Scientist: Which surface of the target does this nanobody cover? The target is an eCIS core domain-containing protein from Chitinophagaceae.

Target sequence: MEKIKVRIHEKSLLALLAAKRLKVPAVAMVIGDTIHLHGVSKEIFLADAAWVRHEVCHVRQYRQWGLWAFLYHYFREYLRNGYVNNSFEVAARAAESDPAMLEGVEIH

Starting nanobody: EVQLVESGGGVVQPGGSLRLSCAASGFTGSLKIMYWYRQAAGIERELIARITDDGRANYVDSVKGRFTISRDNSENTMYLQMNSLRAEDTGLYYCAALESKYGDWGSSGYWGQGTLVTVSS

The two are predicted to dock like this:
Amino acid sequence: MEKIKVRIHEKSLLALLAAKRLKVPAVAMVIGDTIHLHGVSKEIFLADAAWVRHEVCHVRQYRQWGLWAFLYHYFREYLRNGYVNNSFEVAARAAESDPAMLEGVEIH
Amino acid sequence: EVQLVESGGGVVQPGGSLRLSCAASGFTGSLKIMYWYRQAAGIERELIARITDDGRANYVDSVKGRFTISRDNSENTMYLQMNSLRAEDTGLYYCAALESKYGDWGSSGYWGQGTLVTVSS
């Protein structure tokens, strides 16, 4: 049985830079199998199941498409439809209420 | 102009209580997430409590059971009830808010100026 392994990187420099560019207090940003955090601890992030499901949905998208293909299609969607209507972000928001999103997932 | 104004800080004895408020004004949408951060001298600012507009609240372990975050969406005001205060709770408490759930393009984040809490005997 194959499990999806997800890593959490607290106080990530990449997430810090994203937070500064977006002018937001806290960020969770997925790259590959890793959720990068800034402005929020692993503990607080993990306590919000909807937030965790949202980010794990992106991990599943990376696994489905591969790193480069996902990035290409994500930013193409972003350029065409914007952030809110980006199909990958629409799916992640739908995942927030899906308890099955975390099935077979190990978070480290 | 968007403003977050903290109030309720002060000096209190160990074991005492304080209630912090953060009033938000001047924004055009709704604030999806509001936060309390704490900064002690010589330490980087840390998130201690967070609340969504639908009432989901999360806390760092060091304040769990002692602090309660709440919000009044009709007034866009957030509160932090701080009970059983300890010396290590001393610091500058900042309110922060975000117009989107997770920080997105076209969303804005805001910070207050802070309110000082001192716990001393």

Colleague: It covers a patch of loops and helices, including the target's K23 to A26 loop, acidic D48 and E96, and aromatic W51, Y78 and Y83. Numbering is sequential along each chain, not by an antibody scheme. Every structure and binding outcome here is computed, not measured.

Scientist: All swaps are in the binder, and the parent sequence is the best design so far. Which way does binding move with N to W at position 58 and G to R at position 109?

Colleague: Sharply downward, by prediction. Binder N58 and G109 originally hydrogen-bond to the backbone of target A47 and K23, respectively. Bulkier residues may crowd these close approaches, but the variant cannot be placed reliably, and neither swap is isolated.

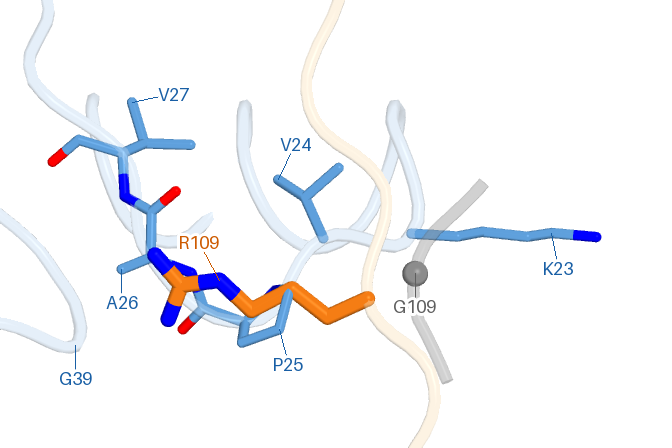
G to R at position 109, overlaid on the parent's pose near target K23 and P25, with the old side chain gray, the new orange and target residues blue. The close-ups each come from a single predicted structure, whose polar contacts are dashed; a bond that most other predictions lack is treated as absent in the text.

Scientist: What is the effect of D to Y at position 104?

Colleague: Unfavourable: predicted binding suffers. D104, in the binder's CDR3, rests against target Y83. The variant's placement is uncertain, so contacts cannot explain the loss.

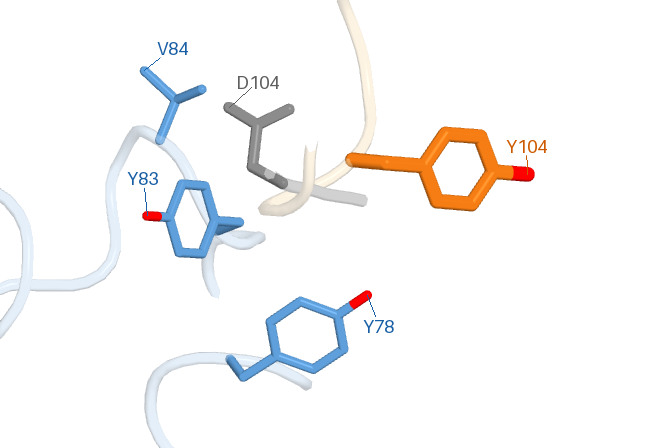
D to Y at position 104, overlaid on the parent's pose near target Y78 and Y83.

Scientist: True or false: R to I at position 50 with D to I at position 104 changes binding very little.

Colleague: False; predicted binding deteriorates greatly, and no dependable pose emerges. R50, in the binder's CDR2, forms a salt bridge with target D48 and lies against W51. Isoleucine cannot pair with that charge, though either swap could be responsible.

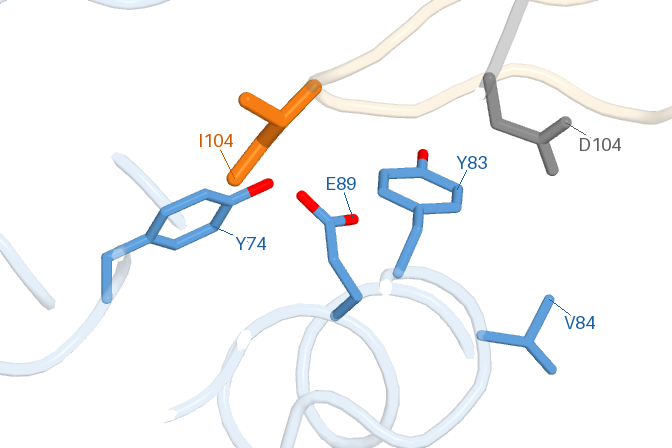
D to I at position 104, overlaid on the parent's pose near target Y83 and V84.

Scientist: Which direction does L to Q at position 98 take?

Colleague: Upward: predicted binding improves greatly, and this becomes the parent sequence. In CDR3, leucine touches target V24, while glutamine reaches both V24 and P25. Binder Y35 also gains contact with target A26. A polar side chain that branches farther out may fit this loop better.

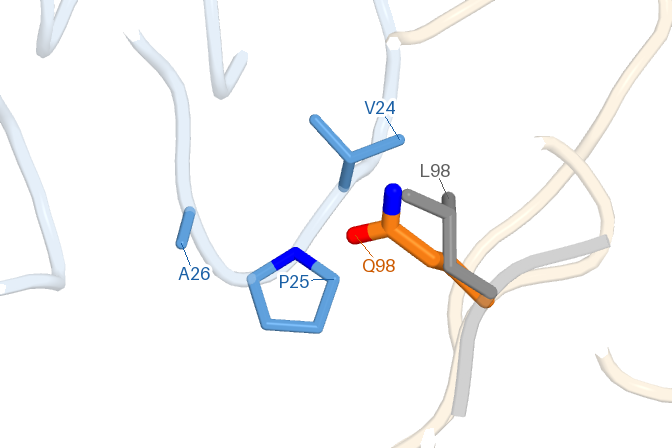
L to Q at position 98, beside target V24, P25 and A26.

Scientist: How would you characterise T to I at position 28 with Q to L at position 98?

Colleague: Unfavourable: modelled binding suffers. Position 28, in CDR1, has no lasting target contact either way. Leucine gives up target P25, and binder W105 loses a contact the parent sequence makes with target R21. The previous round points to the reversal at 98 as the likely cause.

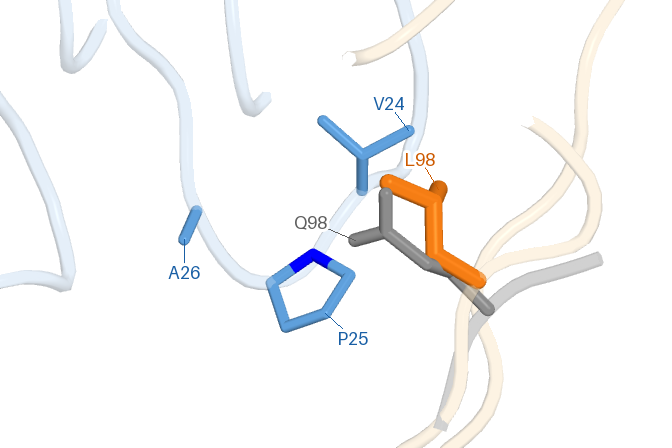
Q to L at position 98, beside target V24, P25 and A26.

Scientist: Is it true that Y to W at position 35 makes little difference?

Colleague: No; predicted binding falls steeply. In CDR1, tryptophan keeps tyrosine's contacts with target P25 and A26 and adds W51. However, binder R50 loses target W51, and binder Y102 loses its hydrogen bond to target E96. The larger ring seems to gain its contact at its neighbours' expense.

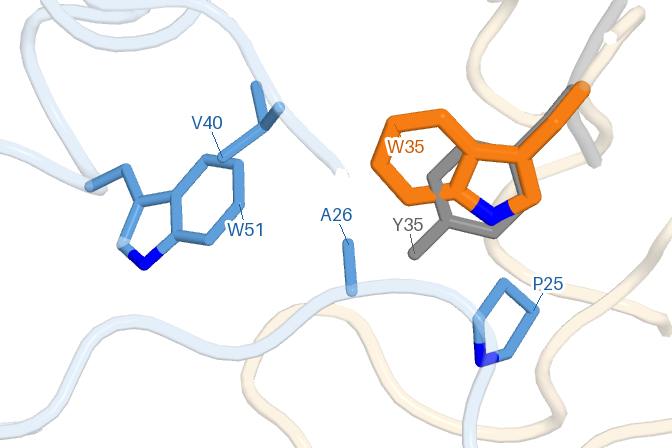
Y to W at position 35, beside target P25, A26 and W51.

Scientist: Where does binding go with Y to V at position 35 and R to Y at position 56?

Colleague: Far downward, in the prediction. Valine loses the hold on target P25 and A26. In CDR2, Y56 touches target D48 and hydrogen-bonds to the A47 backbone, but gives up arginine's salt bridge to D48. Binder K101 and Y102 also lose their polar links to target E96. The swaps' contributions cannot be separated.

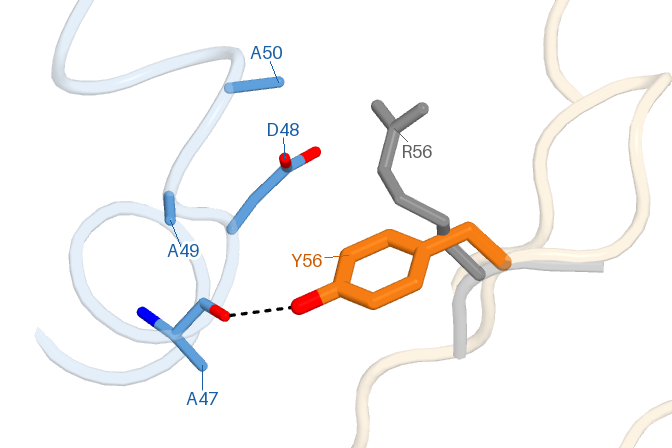
R to Y at position 56, beside target A47 and D48.

Scientist: What is the effect of Y to G at position 35 with R to E at position 50?

Colleague: Strongly unfavourable for predicted binding, with no trustworthy placement. Glycine removes the ring covering target P25 and A26, and glutamate may repel target D48, which arginine attracts. Either could hurt.

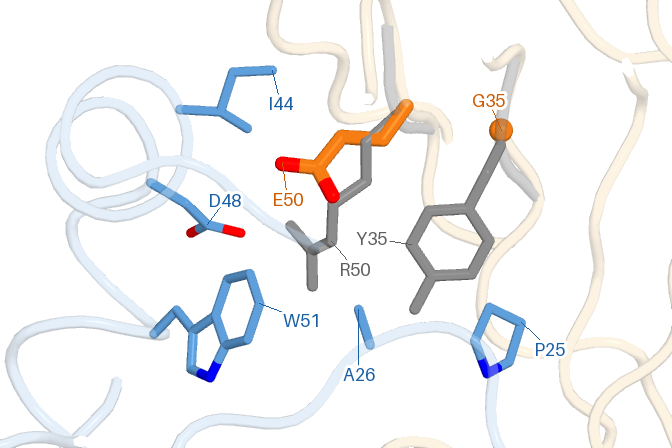
R to E at position 50 and Y to G at position 35, overlaid on the parent's pose near target P25 and D48.

Scientist: True or false: Y to R at position 35 with Q to M at position 98 changes little.

Colleague: False; computed binding deteriorates greatly. Both original residues meet target P25. Their flexible replacements may fit that loop poorly, but the pose is too uncertain to tell.

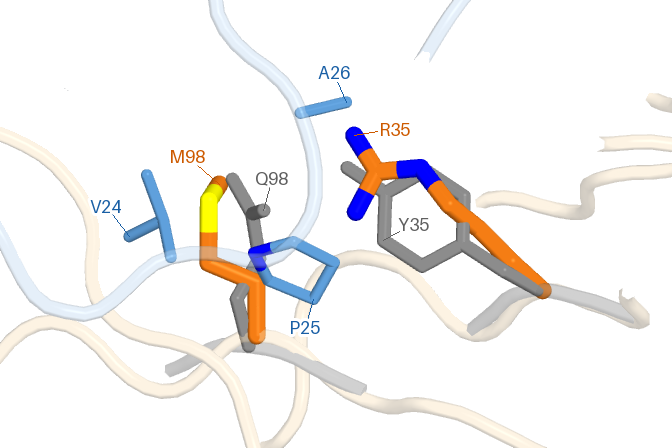
Y to R at position 35 and Q to M at position 98, overlaid on the parent's pose near target V24 to A26.

Scientist: Which way for R to D at position 56 with N to T at position 58?

Colleague: Downward: predicted binding deteriorates. Aspartate loses the salt bridge to target D48. Threonine still touches target A47, but lacks asparagine's hydrogen bond to its backbone and contact with D48. Both losses plausibly matter.

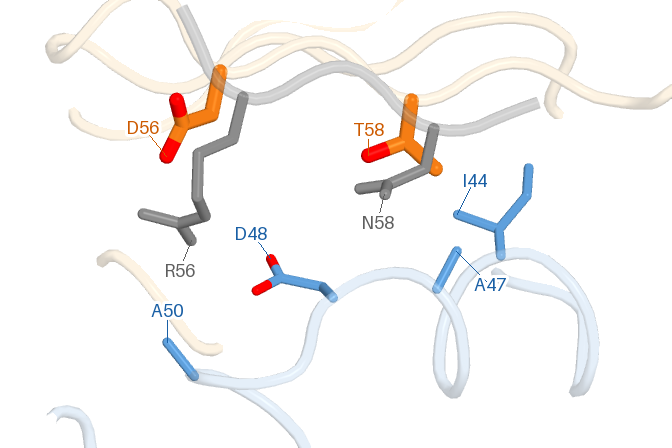
N to T at position 58 and R to D at position 56, beside target A47 and D48.

Scientist: How do N to S at position 58 and Q to L at position 98 fare together?

Colleague: Modelled binding suffers heavily. The shorter serine only grazes target I44, A47 and D48, without the hydrogen bond, while leucine loses target P25. The backbone bond between binder G109 and target K23 also disappears, suggesting that separate patches loosen together.

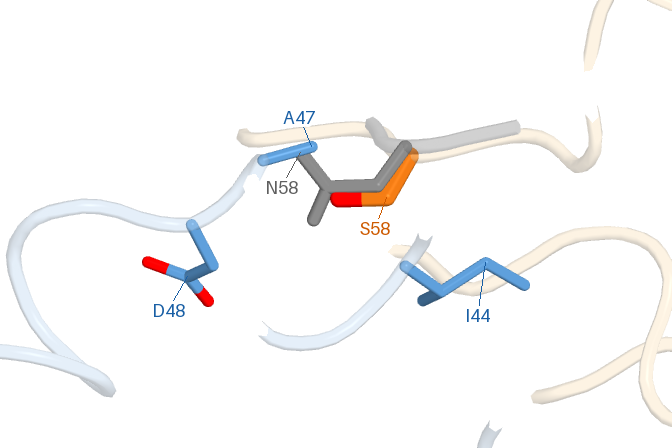
N to S at position 58, beside target I44, A47 and D48.

Scientist: True or false: R to V at position 50 leaves binding much the same.

Colleague: False; predicted binding drops sharply. Valine merely brushes target I44, losing arginine's contacts with D48 and W51. Binder Y37, N58 and Y102 lose hydrogen bonds too, so the long, positive side chain probably steadies the wider interface.

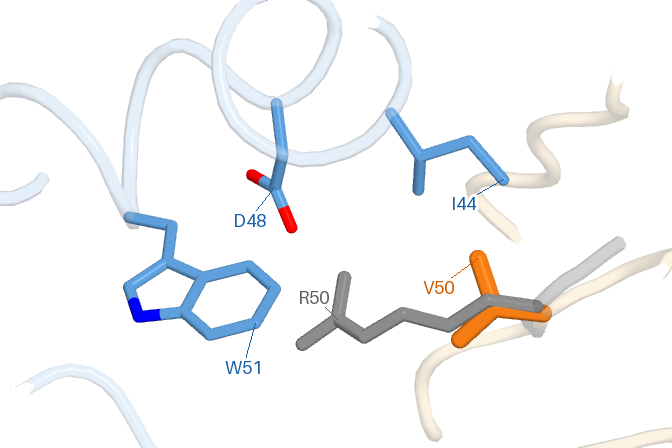
R to V at position 50, beside target I44, D48 and W51.

Scientist: In which direction does Q to F at position 98 move binding?

Colleague: Steeply downward, by prediction. A rigid ring may not fit where glutamine meets target V24 and P25, although there is no reliable pose to confirm that.

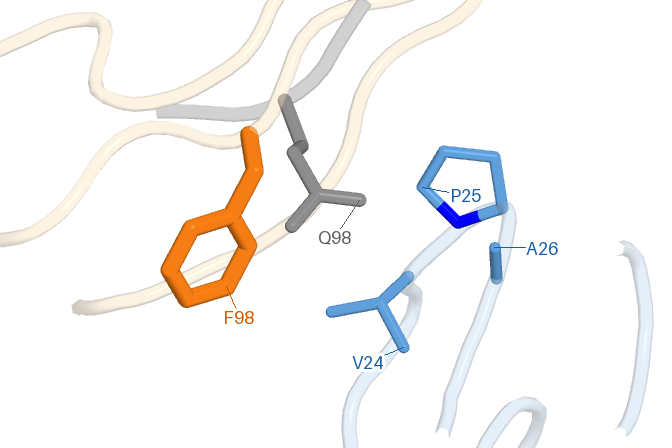
Q to F at position 98, overlaid on the parent's pose near target V24 and P25.

Scientist: How would you characterise Y to F at position 35 with Q to L at position 98?

Colleague: Very unfavourable for predicted binding. Both positions keep their contacts along target V24 to A26, yet binder N58 loses its hold on target A47. The missing hydroxyl or amide may matter, but the local contacts do not explain the drop.

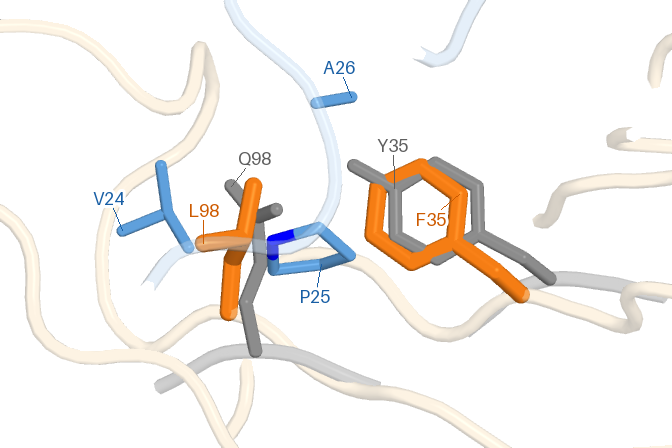
Q to L at position 98 and Y to F at position 35, beside target V24 to A26.

Scientist: True or false: T to I at position 28 with D to Y at position 104 changes little.

Colleague: False; predicted binding improves, and both swaps join the parent sequence. Position 28 still makes no consistent target contact. Y104 lies against target Y83, as aspartate does, and binder W105 gains a backbone hydrogen bond to target Y78. Tyrosine may suit this aromatic patch, but alone it hurts the starting design, so any benefit seems to depend on Q98, I28 or both.

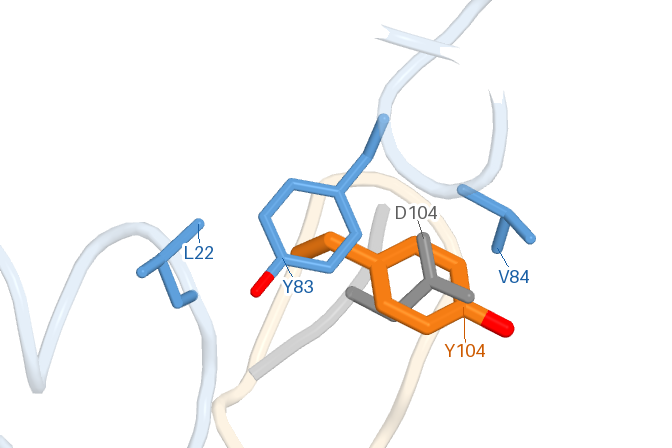
D to Y at position 104, beside target L22, Y83 and V84.

Scientist: Which way does binding go with W to P at position 105?

Colleague: Downward: predicted binding deteriorates. This CDR3 tryptophan contacts target R21 and Y78. Proline touches L22 and Y78, and binder Y104 gains target V84, but the backbone hydrogen bond to Y78 is gone. Proline's smaller surface and missing backbone NH could explain the loss.

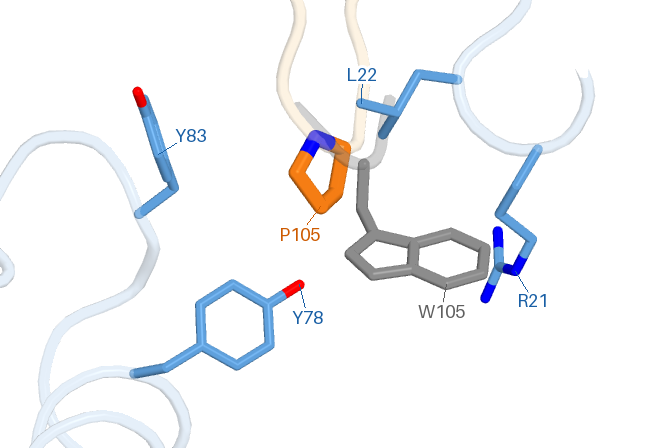
W to P at position 105, beside target R21, L22 and Y78.

Scientist: Which design is best overall?

Colleague: The one carrying T to I at position 28, L to Q at position 98 and D to Y at position 104. It is predicted to bind far better than the start, with moderate confidence in its interface.

Final sequence: EVQLVESGGGVVQPGGSLRLSCAASGFIGSLKIMYWYRQAAGIERELIARITDDGRANYVDSVKGRFTISRDNSENTMYLQMNSLRAEDTGLYYCAAQESKYGYWGSSGYWGQGTLVTVSS

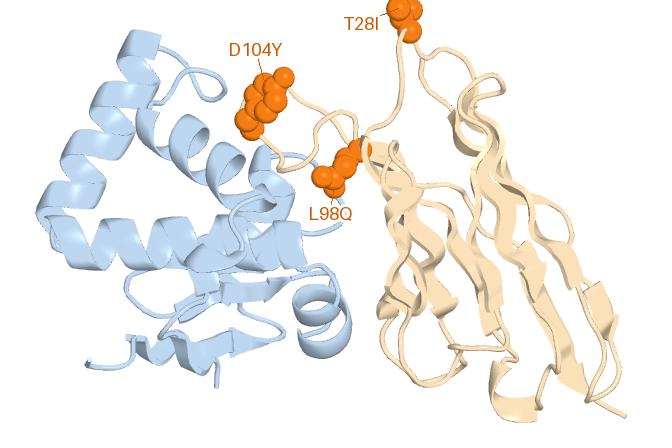
The whole final complex, with the target pale blue, the binder pale orange and side chains that differ from the start as orange spheres.

Scientist: So what does this target want from a binder?

Colleague: The predictions favour binder Y35 and Q98, a tyrosine ring and a slender amide, against the target's V24 to A26 loop. They favour positive R50 and R56 beside target D48, and N58 hydrogen-bonding to the backbone of target A47. Aromatic Y104 and W105 suit target Y83 and Y78, though Y104 is favoured only alongside I28 and Q98.

Binder K101 and Y102 hold target E96, and framework Y37 and W111 surround target P25, but no round varies them. The predictions argue against shrinking or enlarging Y35, placing leucine or phenylalanine at 98, removing the positive charges facing target D48, or putting proline at 105.